User: The target is Alba, an archaeal DNA/RNA-binding protein.

Target sequence: MSAQPSSIYIGKKPLLNYVLAAMINFNSGVDTVILKARGNMIGKAVDVARMVIERMLNTVKIEDIKIDSEFIEQEGGGKRRVSTIEITLKHELA

Starting nanobody, numbered sequentially like the target: QVQLVETGGGLVQPGGSLRLSCTASGFSSSAVLSTWYRQAPGKQRELVAVILLLFGYTNYTDSVRGRFTISRDNTKNMVYLQMNSLKPEDTAVYYCNVFGRGSWGQGTQVTVSS

Computed backbone of the complex, before any changes:
């Protein structure tokens, strides 16, 4: 049951909000958390991953990184392609 | 295995206050996350408050925000839940958890009634 991944979409809330969300998921028994971000939130997703691994729980590792793109609708009409990232964090008990 | 003990529950009138304590035996210096949950009769267990111990960063369920405060006493290796302005809806068994634990203790009963 604990193997199902959980996704966290990185947005404008404080960095520690997303670190907290990841930790709540790991505490509940989920062993895989996927950080998802796009555009200018990608750097923040990397910061969340780094903070979880380095400051919170060193038995977590980055299992996979997917880089892609998607279209988003712009204010005023039209579409723009933005970069996306999915960082898969895995909690491994040694 | 670390054992969690919740204390401080009791009977209190509406508007009153209680402070719950959570003690984790055998494993405290590596704790990074602590939570309080509650379960009322006939309801599912719900998250009440959470703290990232290293940063002191907290969050709460909406129904207790502004009334409850989660904190840690570093000198005594204890986590507290200060509950103010208590309401009958807060009546429940309260459980603490510290990261890395899938099991629940027996909890401490909080009853708010006149």
């Amino acid at each position: 049951m604990s193997a199902q991944p959980s996704s966290i979409y990185i947005g404008k809330k404080p960095l520690l909000n997303y670190v907290l969300a990841a930790m709540i998921n790991f505490n509940s028994g989920v062993d895989t958390v996927i950080l998802k971000a796009r555009g200018n939130m990608i750097g923040k997703a990397v910061d969340v991953a780094r903070m979880v691994i380095e400051r919170m729980l060193n038995t977590v590792k980055i299992e996979d990184i997917k880089i892609d793109s998607e279209f988003i609708e712009q204010e005023g009409g039209g579409k723009r392609r933005v970069s996306t990232i999915e960082i898969t964090l895995k909690h491994e008990l040694a | 295995q670390v054992q969690l003990v919740e204390t401080g529950g009791g009977l209190v009138q509406p508007g009153g206050s209680l402070r719950l304590s959570c003690t984790a035996s055998g494993f405290s210096s590596s704790a990074v996350l602590s939570t309080w949950y509650r379960q009322a009769p006939g309801k599912q267990r719900e998250l009440v408050a959470v703290i990232l111990l290293l940063f002191g960063y907290t969050n709460y369920t909406d129904s207790v925000r502004g009334r409850f405060t989660i904190s840690r006493d570093n000198t005594k290796n204890m986590v507290y839940l200060q509950m103010n302005s208590l309401k009958p809806e807060d009546t429940a068994v309260y459980y603490c958890n510290v990261f890395g634990r899938g099991s629940w203790g027996q909890g401490t009963q909080v009853t708010v009634s006149s």

All structures and binding effects here come from a prediction model, not from laboratory measurement.

What does S34->G do in the nanobody's CDR1?

Reply: Predicted affinity increases, making this the best design so far. Neither serine nor glycine steadily touches the target. Nanobody L52 gains packing against target L16, while nanobody N97 loses its hydrogen bond to target N27, so the benefit is probably indirect.

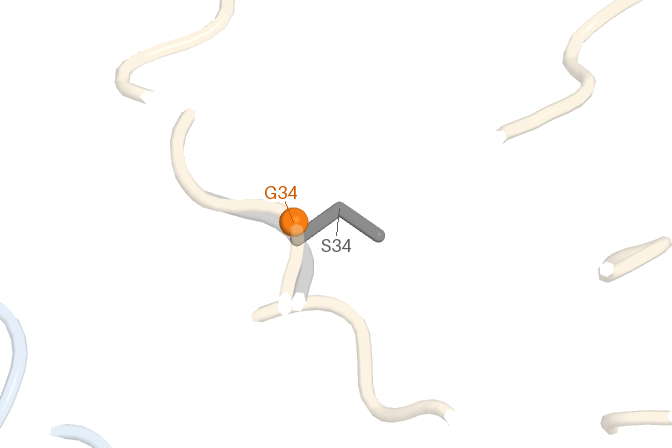
S34->G, with the old side chain gray and the new orange; target residues, blue in close-ups, are too distant to appear. In every panel, a dashed line is a polar contact in that particular model; the description keeps to bonds found in a majority of the models.

User: Keeping G34, what about L33->F next door?

Reply: Predicted affinity decreases sharply. Leucine lies against M23 and N27 on a target helix, whereas phenylalanine yields no reliable bound arrangement. The rigid ring may fit this spot poorly.

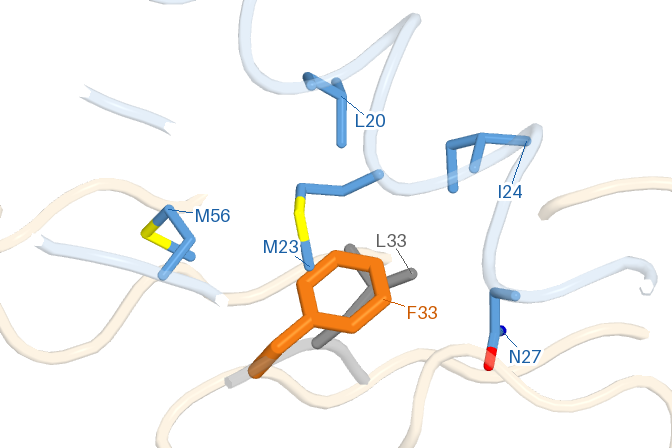
L33->F with target L20, M23, I24, N27 and M56.

User: And V32->T, also in CDR1?

Reply: Predicted affinity is essentially unchanged, so valine stays. Similarly shaped threonine keeps the packing against target M56 and adds a hydrogen bond to its backbone. Nanobody R101 also bonds to the backbone of target F26 and G29, without net benefit.

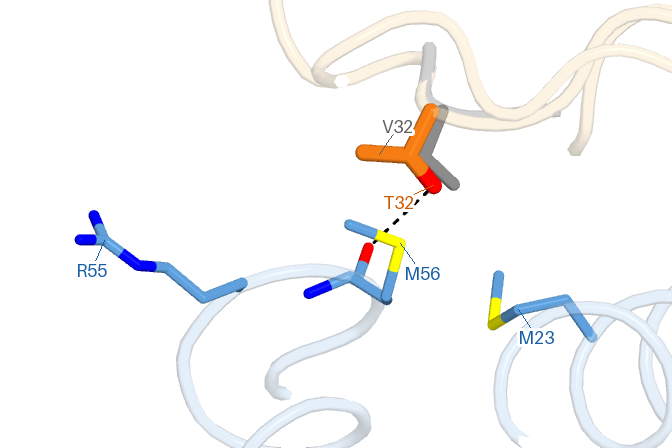
V32->T with target M23, R55 and M56.

User: What if L33->F comes with F99->W in CDR3?

Reply: The pair decreases predicted affinity. F33 adds target I24 to leucine's partners, and W99 meets the same target residues as phenylalanine: F26, N27, L57 and H91. The larger rings may crowd one another, but tryptophan's own effect is not isolated.

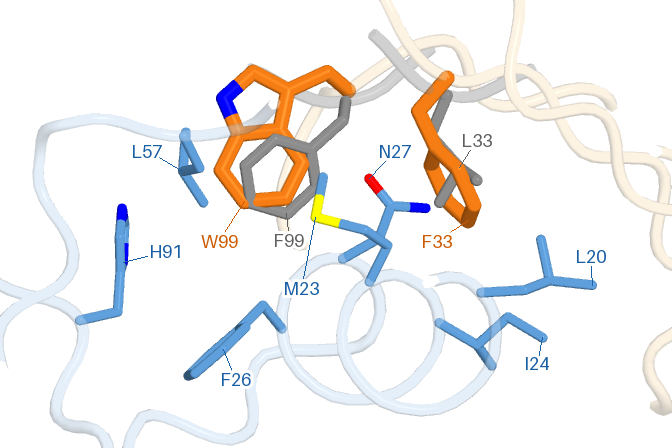
L33->F and F99->W with target M23, I24, F26, N27 and L57.

User: How do Y57->V in CDR2 and G100->L in CDR3 fare?

Reply: Predicted affinity increases, and both enter the best design so far. Valine keeps tyrosine's contacts with target L16 and N17 but gives up L20. Leucine reaches target N27 and L57, where glycine had no steady contact, and nanobody R101 engages target F26 and N27. The added nonpolar packing may help, though neither replacement can be credited alone.

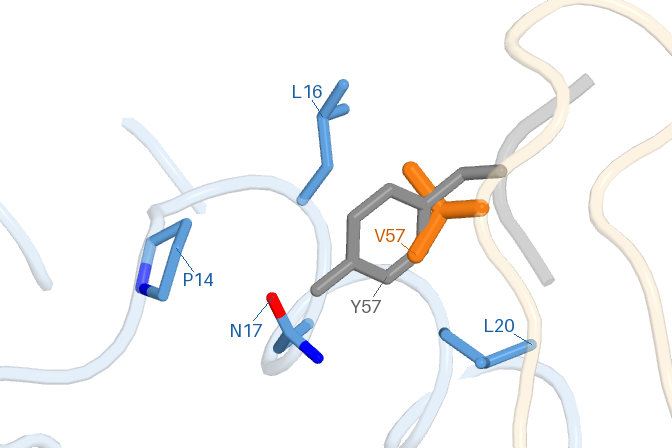
Y57->V with target P14, L16, N17 and L20.

User: From there, what about L52->F, T58->V and N59->P around CDR2, plus L100->F?

Reply: There is a large decrease in predicted affinity. F52 trades target M23 for L16 and M56. V58 loses a faint contact with target L20, P59 rests against it, and F100 adds target F26 and H91. Meanwhile nanobody L33 and framework Y37 lose target N27, and nanobody V50 loses target I24. The added bulk may disturb the fit.

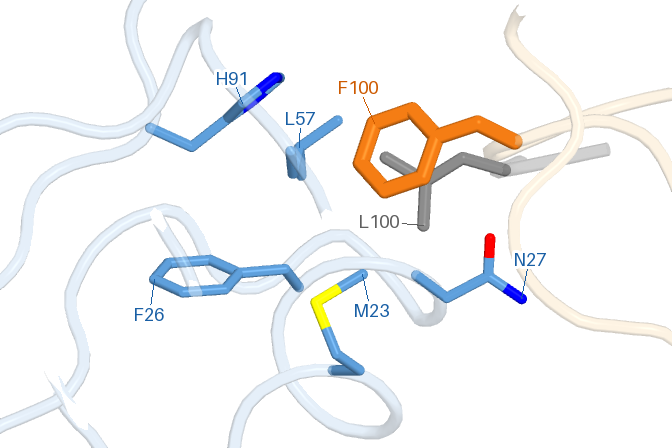
L100->F with target M23, F26, N27, L57 and H91.

User: What does R101->I do in CDR3?

Reply: It decreases predicted affinity. Arginine forms a salt bridge with target D31 and hydrogen bonds with target F26, N27, V30 and H91. Isoleucine only grazes target N27. A nonpolar, branched side chain may be ill suited to this polar edge.

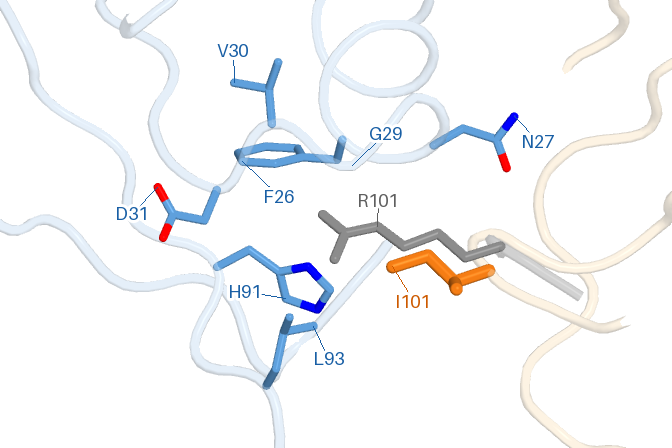
R101->I with target F26, N27, V30, D31 and H91.

User: Suppose T58->I and N59->Y are combined with F99->H and L100->E?

Reply: Predicted affinity decreases steeply, and the model cannot place the nanobody with confidence. The original 58 and 59 only brush target L20, and F99 brushes target N27. Glutamate could be costly where leucine meets target N27 and nonpolar L57, but the replacements cannot be separated.

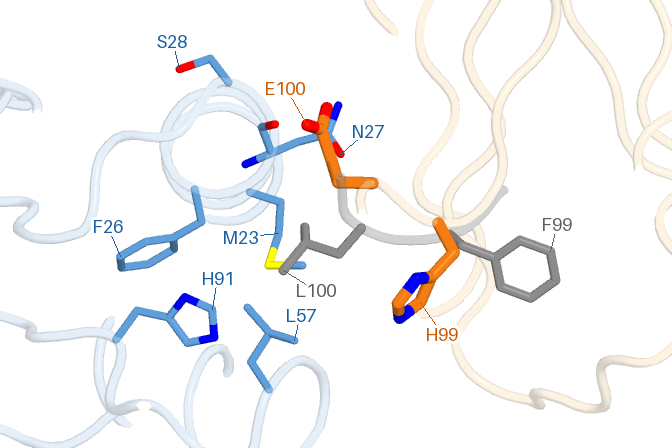
L100->E and F99->H, laid onto the earlier pose, with target M23, F26, N27 and L57.

User: And L100->W alone?

Reply: A decrease in predicted affinity follows. Tryptophan keeps leucine's partners, target N27 and L57, and adds M23 and F26. However, nanobody Y37 loses its hydrogen bond to target N27, and nanobody L52 leaves target V19. The broad ring seems to gain contact at other residues' expense.

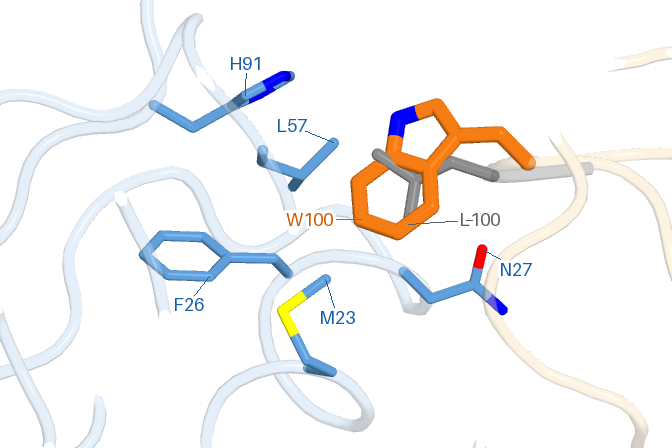
L100->W with target M23, F26, N27, L57 and H91.

User: What about N59->V, at the end of CDR2?

Reply: Predicted affinity decreases markedly. Valine sits against target L20, which asparagine hardly reaches, and nanobody L52 loses target V19. These small shifts do not explain so large an effect.

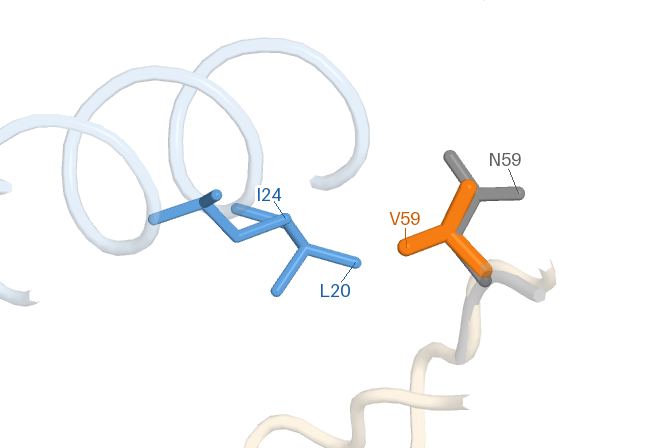
N59->V with target L20 and I24.

User: How does F55->W in CDR2 turn out?

Reply: It brings a large decrease in predicted affinity. Phenylalanine lies against target L16, M51 and M56, a nonpolar patch spanning two helices. Tryptophan exchanges M56 for target R55, while nanobody L33, Y37 and L52 lose target M23, N27 and V19, respectively. The larger ring probably shifts the whole interface.

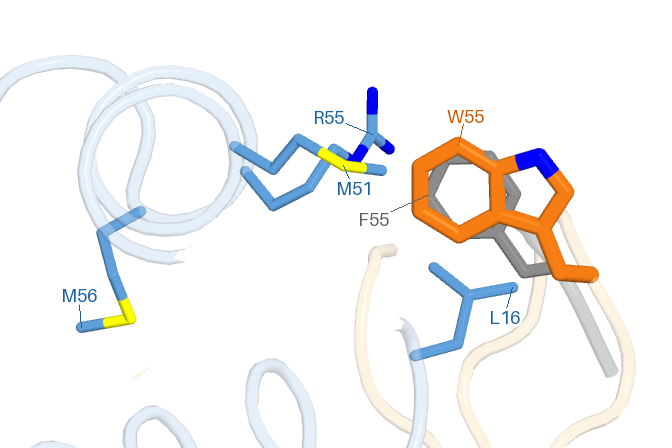
F55->W with target L16, M51, R55 and M56.

User: What does L33->F do now that V57 and L100 are present?

Reply: Predicted affinity decreases here too. The ring keeps leucine's partners, target M23 and N27, but nanobody L52, L54 and V57 lose target V19, M56 and N17, respectively. Accommodating it may pull CDR2 out of position.

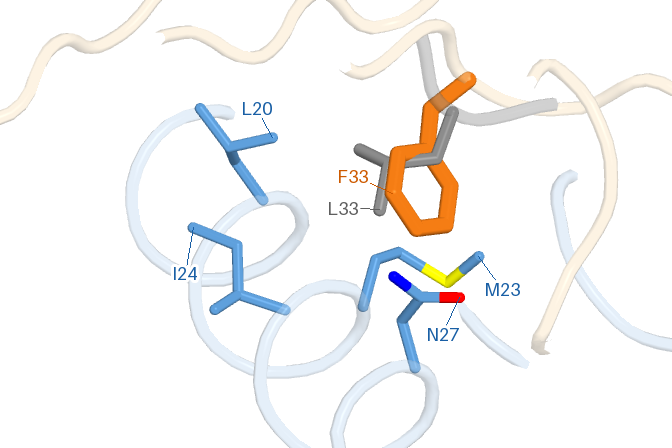
L33->F with target L20, M23, I24 and N27.

User: What about S28->L, S30->H and V32->P in CDR1, together with R101->N?

Reply: Predicted affinity increases, giving a new best design so far. Positions 28 and 30 make no steady target contact before or after. Proline rests on target M23, which valine only skims, and might stiffen CDR1. Asparagine gives up all of arginine's contacts, and nanobody L100 leaves target L57, but nanobody F99 gains target M23 and F26, and F55 gains target R55. No single replacement earns the credit, though arginine's network is evidently dispensable here.

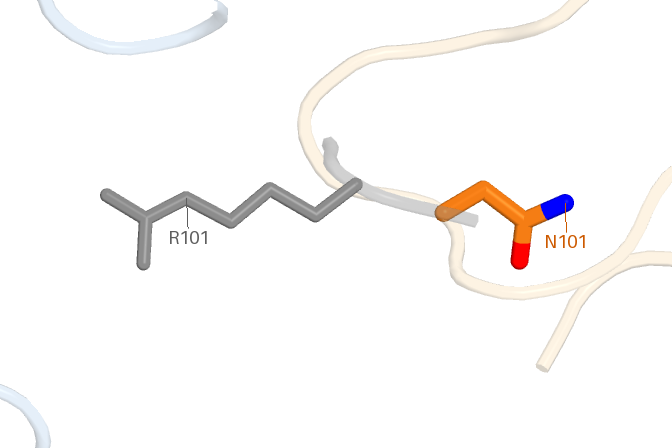
R101->N, with the old binder laid onto the new pose and no target residue near enough to draw.

User: Carrying those forward, what does V50->Y do at the start of CDR2?

Reply: It decreases predicted affinity. Both residues contact target L20 and I24, but with tyrosine, nanobody L33 loses target M23. Compact valine probably lets its neighbors sit closer to this helix.

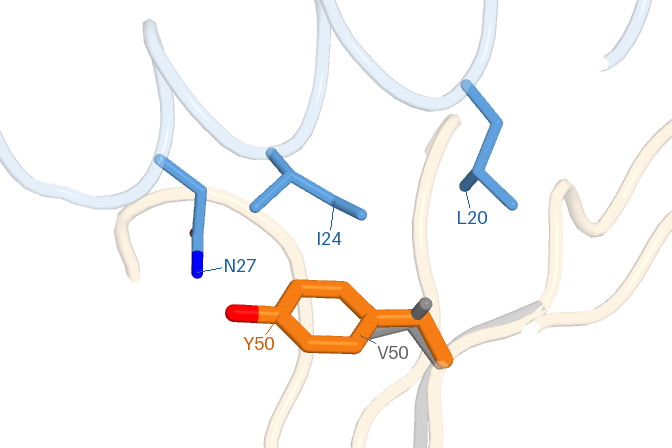
V50->Y with target L20, I24 and N27.

User: And exchanging the CDR2 side chains through L52->F and F55->L?

Reply: Predicted affinity decreases greatly. F52 keeps leucine's partners, target V19, L20, M23 and M56. L55 retains only target M56, losing L16, M51 and R55, and nanobody L33, V50 and L54 also lose contacts. Leucine may be too small to cover that patch, although F52 could share responsibility.

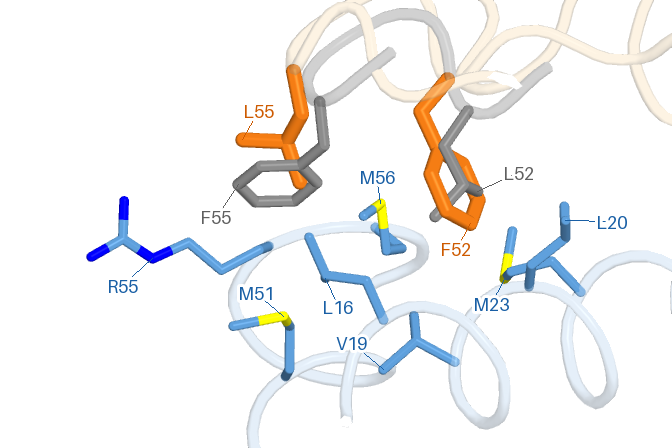
L52->F and F55->L with target L16, V19, L20, M23, M51, R55 and M56.

User: What happens with P32->H and L33->Q in CDR1, plus L54->Y and V57->I in CDR2?

Reply: The decrease in predicted affinity is large, and no dependable complex emerges. Beforehand, P32 and L33 cover target M23, L54 meets target M56, and V57 meets target L16 and N17. Polar groups beside the methionines may be unfavorable, but the cause is unresolved.

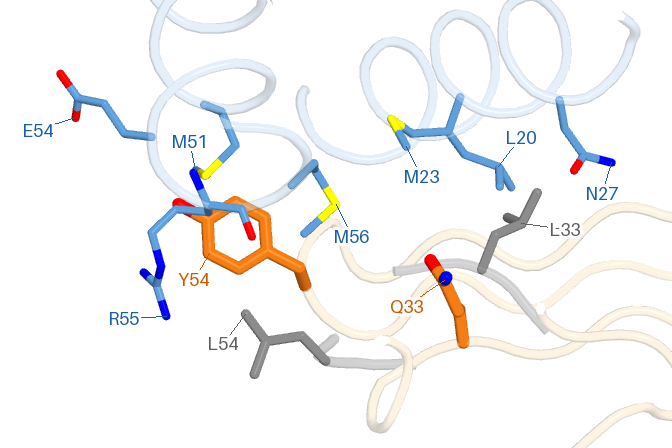
L33->Q and L54->Y, laid onto the earlier pose, with target M23, N27, R55 and M56.

User: What about L100->R in CDR3?

Reply: Predicted affinity holds about level, so leucine remains. Arginine keeps the backbone hydrogen bond to target N27 but trades packing there for a salt bridge with target D31 and hydrogen bonds to target F26, V30 and H91. The cost of stripping water from these groups may offset the new bonds.

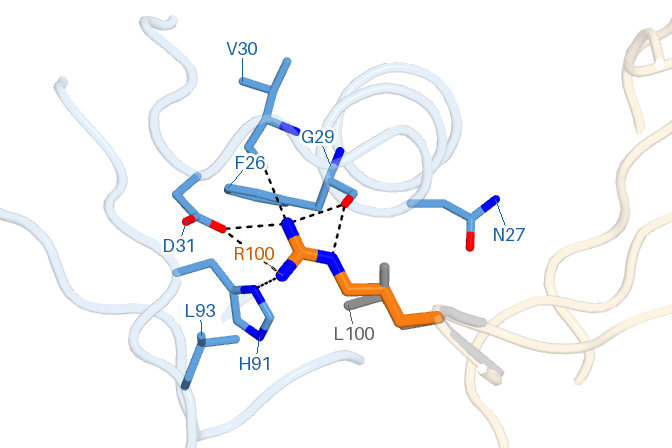
L100->R with target F26, N27, V30, D31 and H91.

User: And L54->S in CDR2?

Reply: Predicted affinity barely moves, and leucine is kept. Serine loses the packing against target M56, which suggests that this contact contributes little.

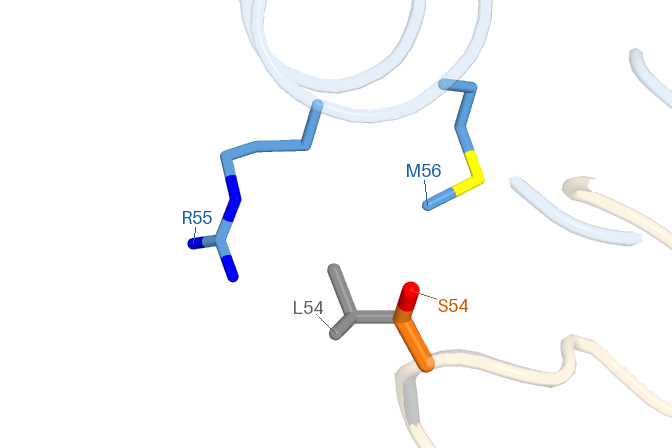
L54->S with target R55 and M56.

User: Which design is best overall, and what does this target want?

Reply: The best carries S28->L, S30->H, V32->P, S34->G, Y57->V, G100->L and R101->N. Its predicted affinity is far above the starting design's, and its interface is modelled with confidence.

Final sequence: QVQLVETGGGLVQPGGSLRLSCTASGFLSHAPLGTWYRQAPGKQRELVAVILLLFGVTNYTDSVRGRFTISRDNTKNMVYLQMNSLKPEDTAVYYCNVFLNGSWGQGTQVTVSS

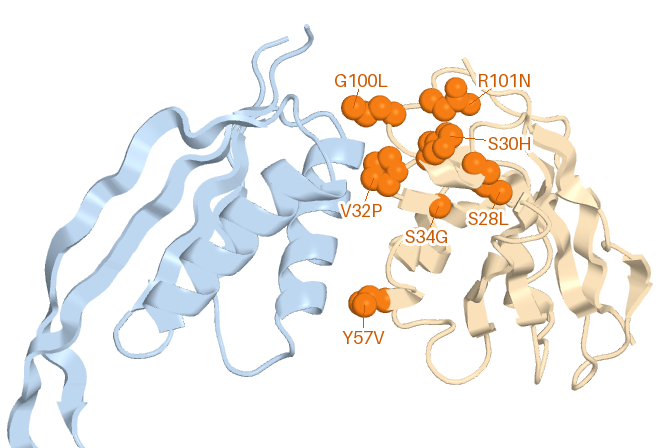
The final complex, with the target pale blue, the binder pale orange and side chains that differ from the start as orange spheres.

The predictions favor closely fitted nonpolar side chains over the target's helical face. Nanobody L33, V50 and L52 cover target V19, L20, M23 and I24, with P32 and V57 alongside. Phenylalanine suits nanobody position 55, against target L16, M51, R55 and M56, and F99 covers target M23, F26, L57 and H91. Target N27 takes hydrogen bonds from nanobody Y37 and the backbone of position 100.

The predictions also favor glycine at nanobody position 34 and keeping asparagine at 59, while tolerating serine at 54 and arginine at 100. They argue against isoleucine at 101, aromatic rings at 33 or 50, and tryptophan at 55 or 100. Extra contacts or polar bonds do not reliably increase predicted affinity, and preserving the neighboring residues' fit appears to matter more.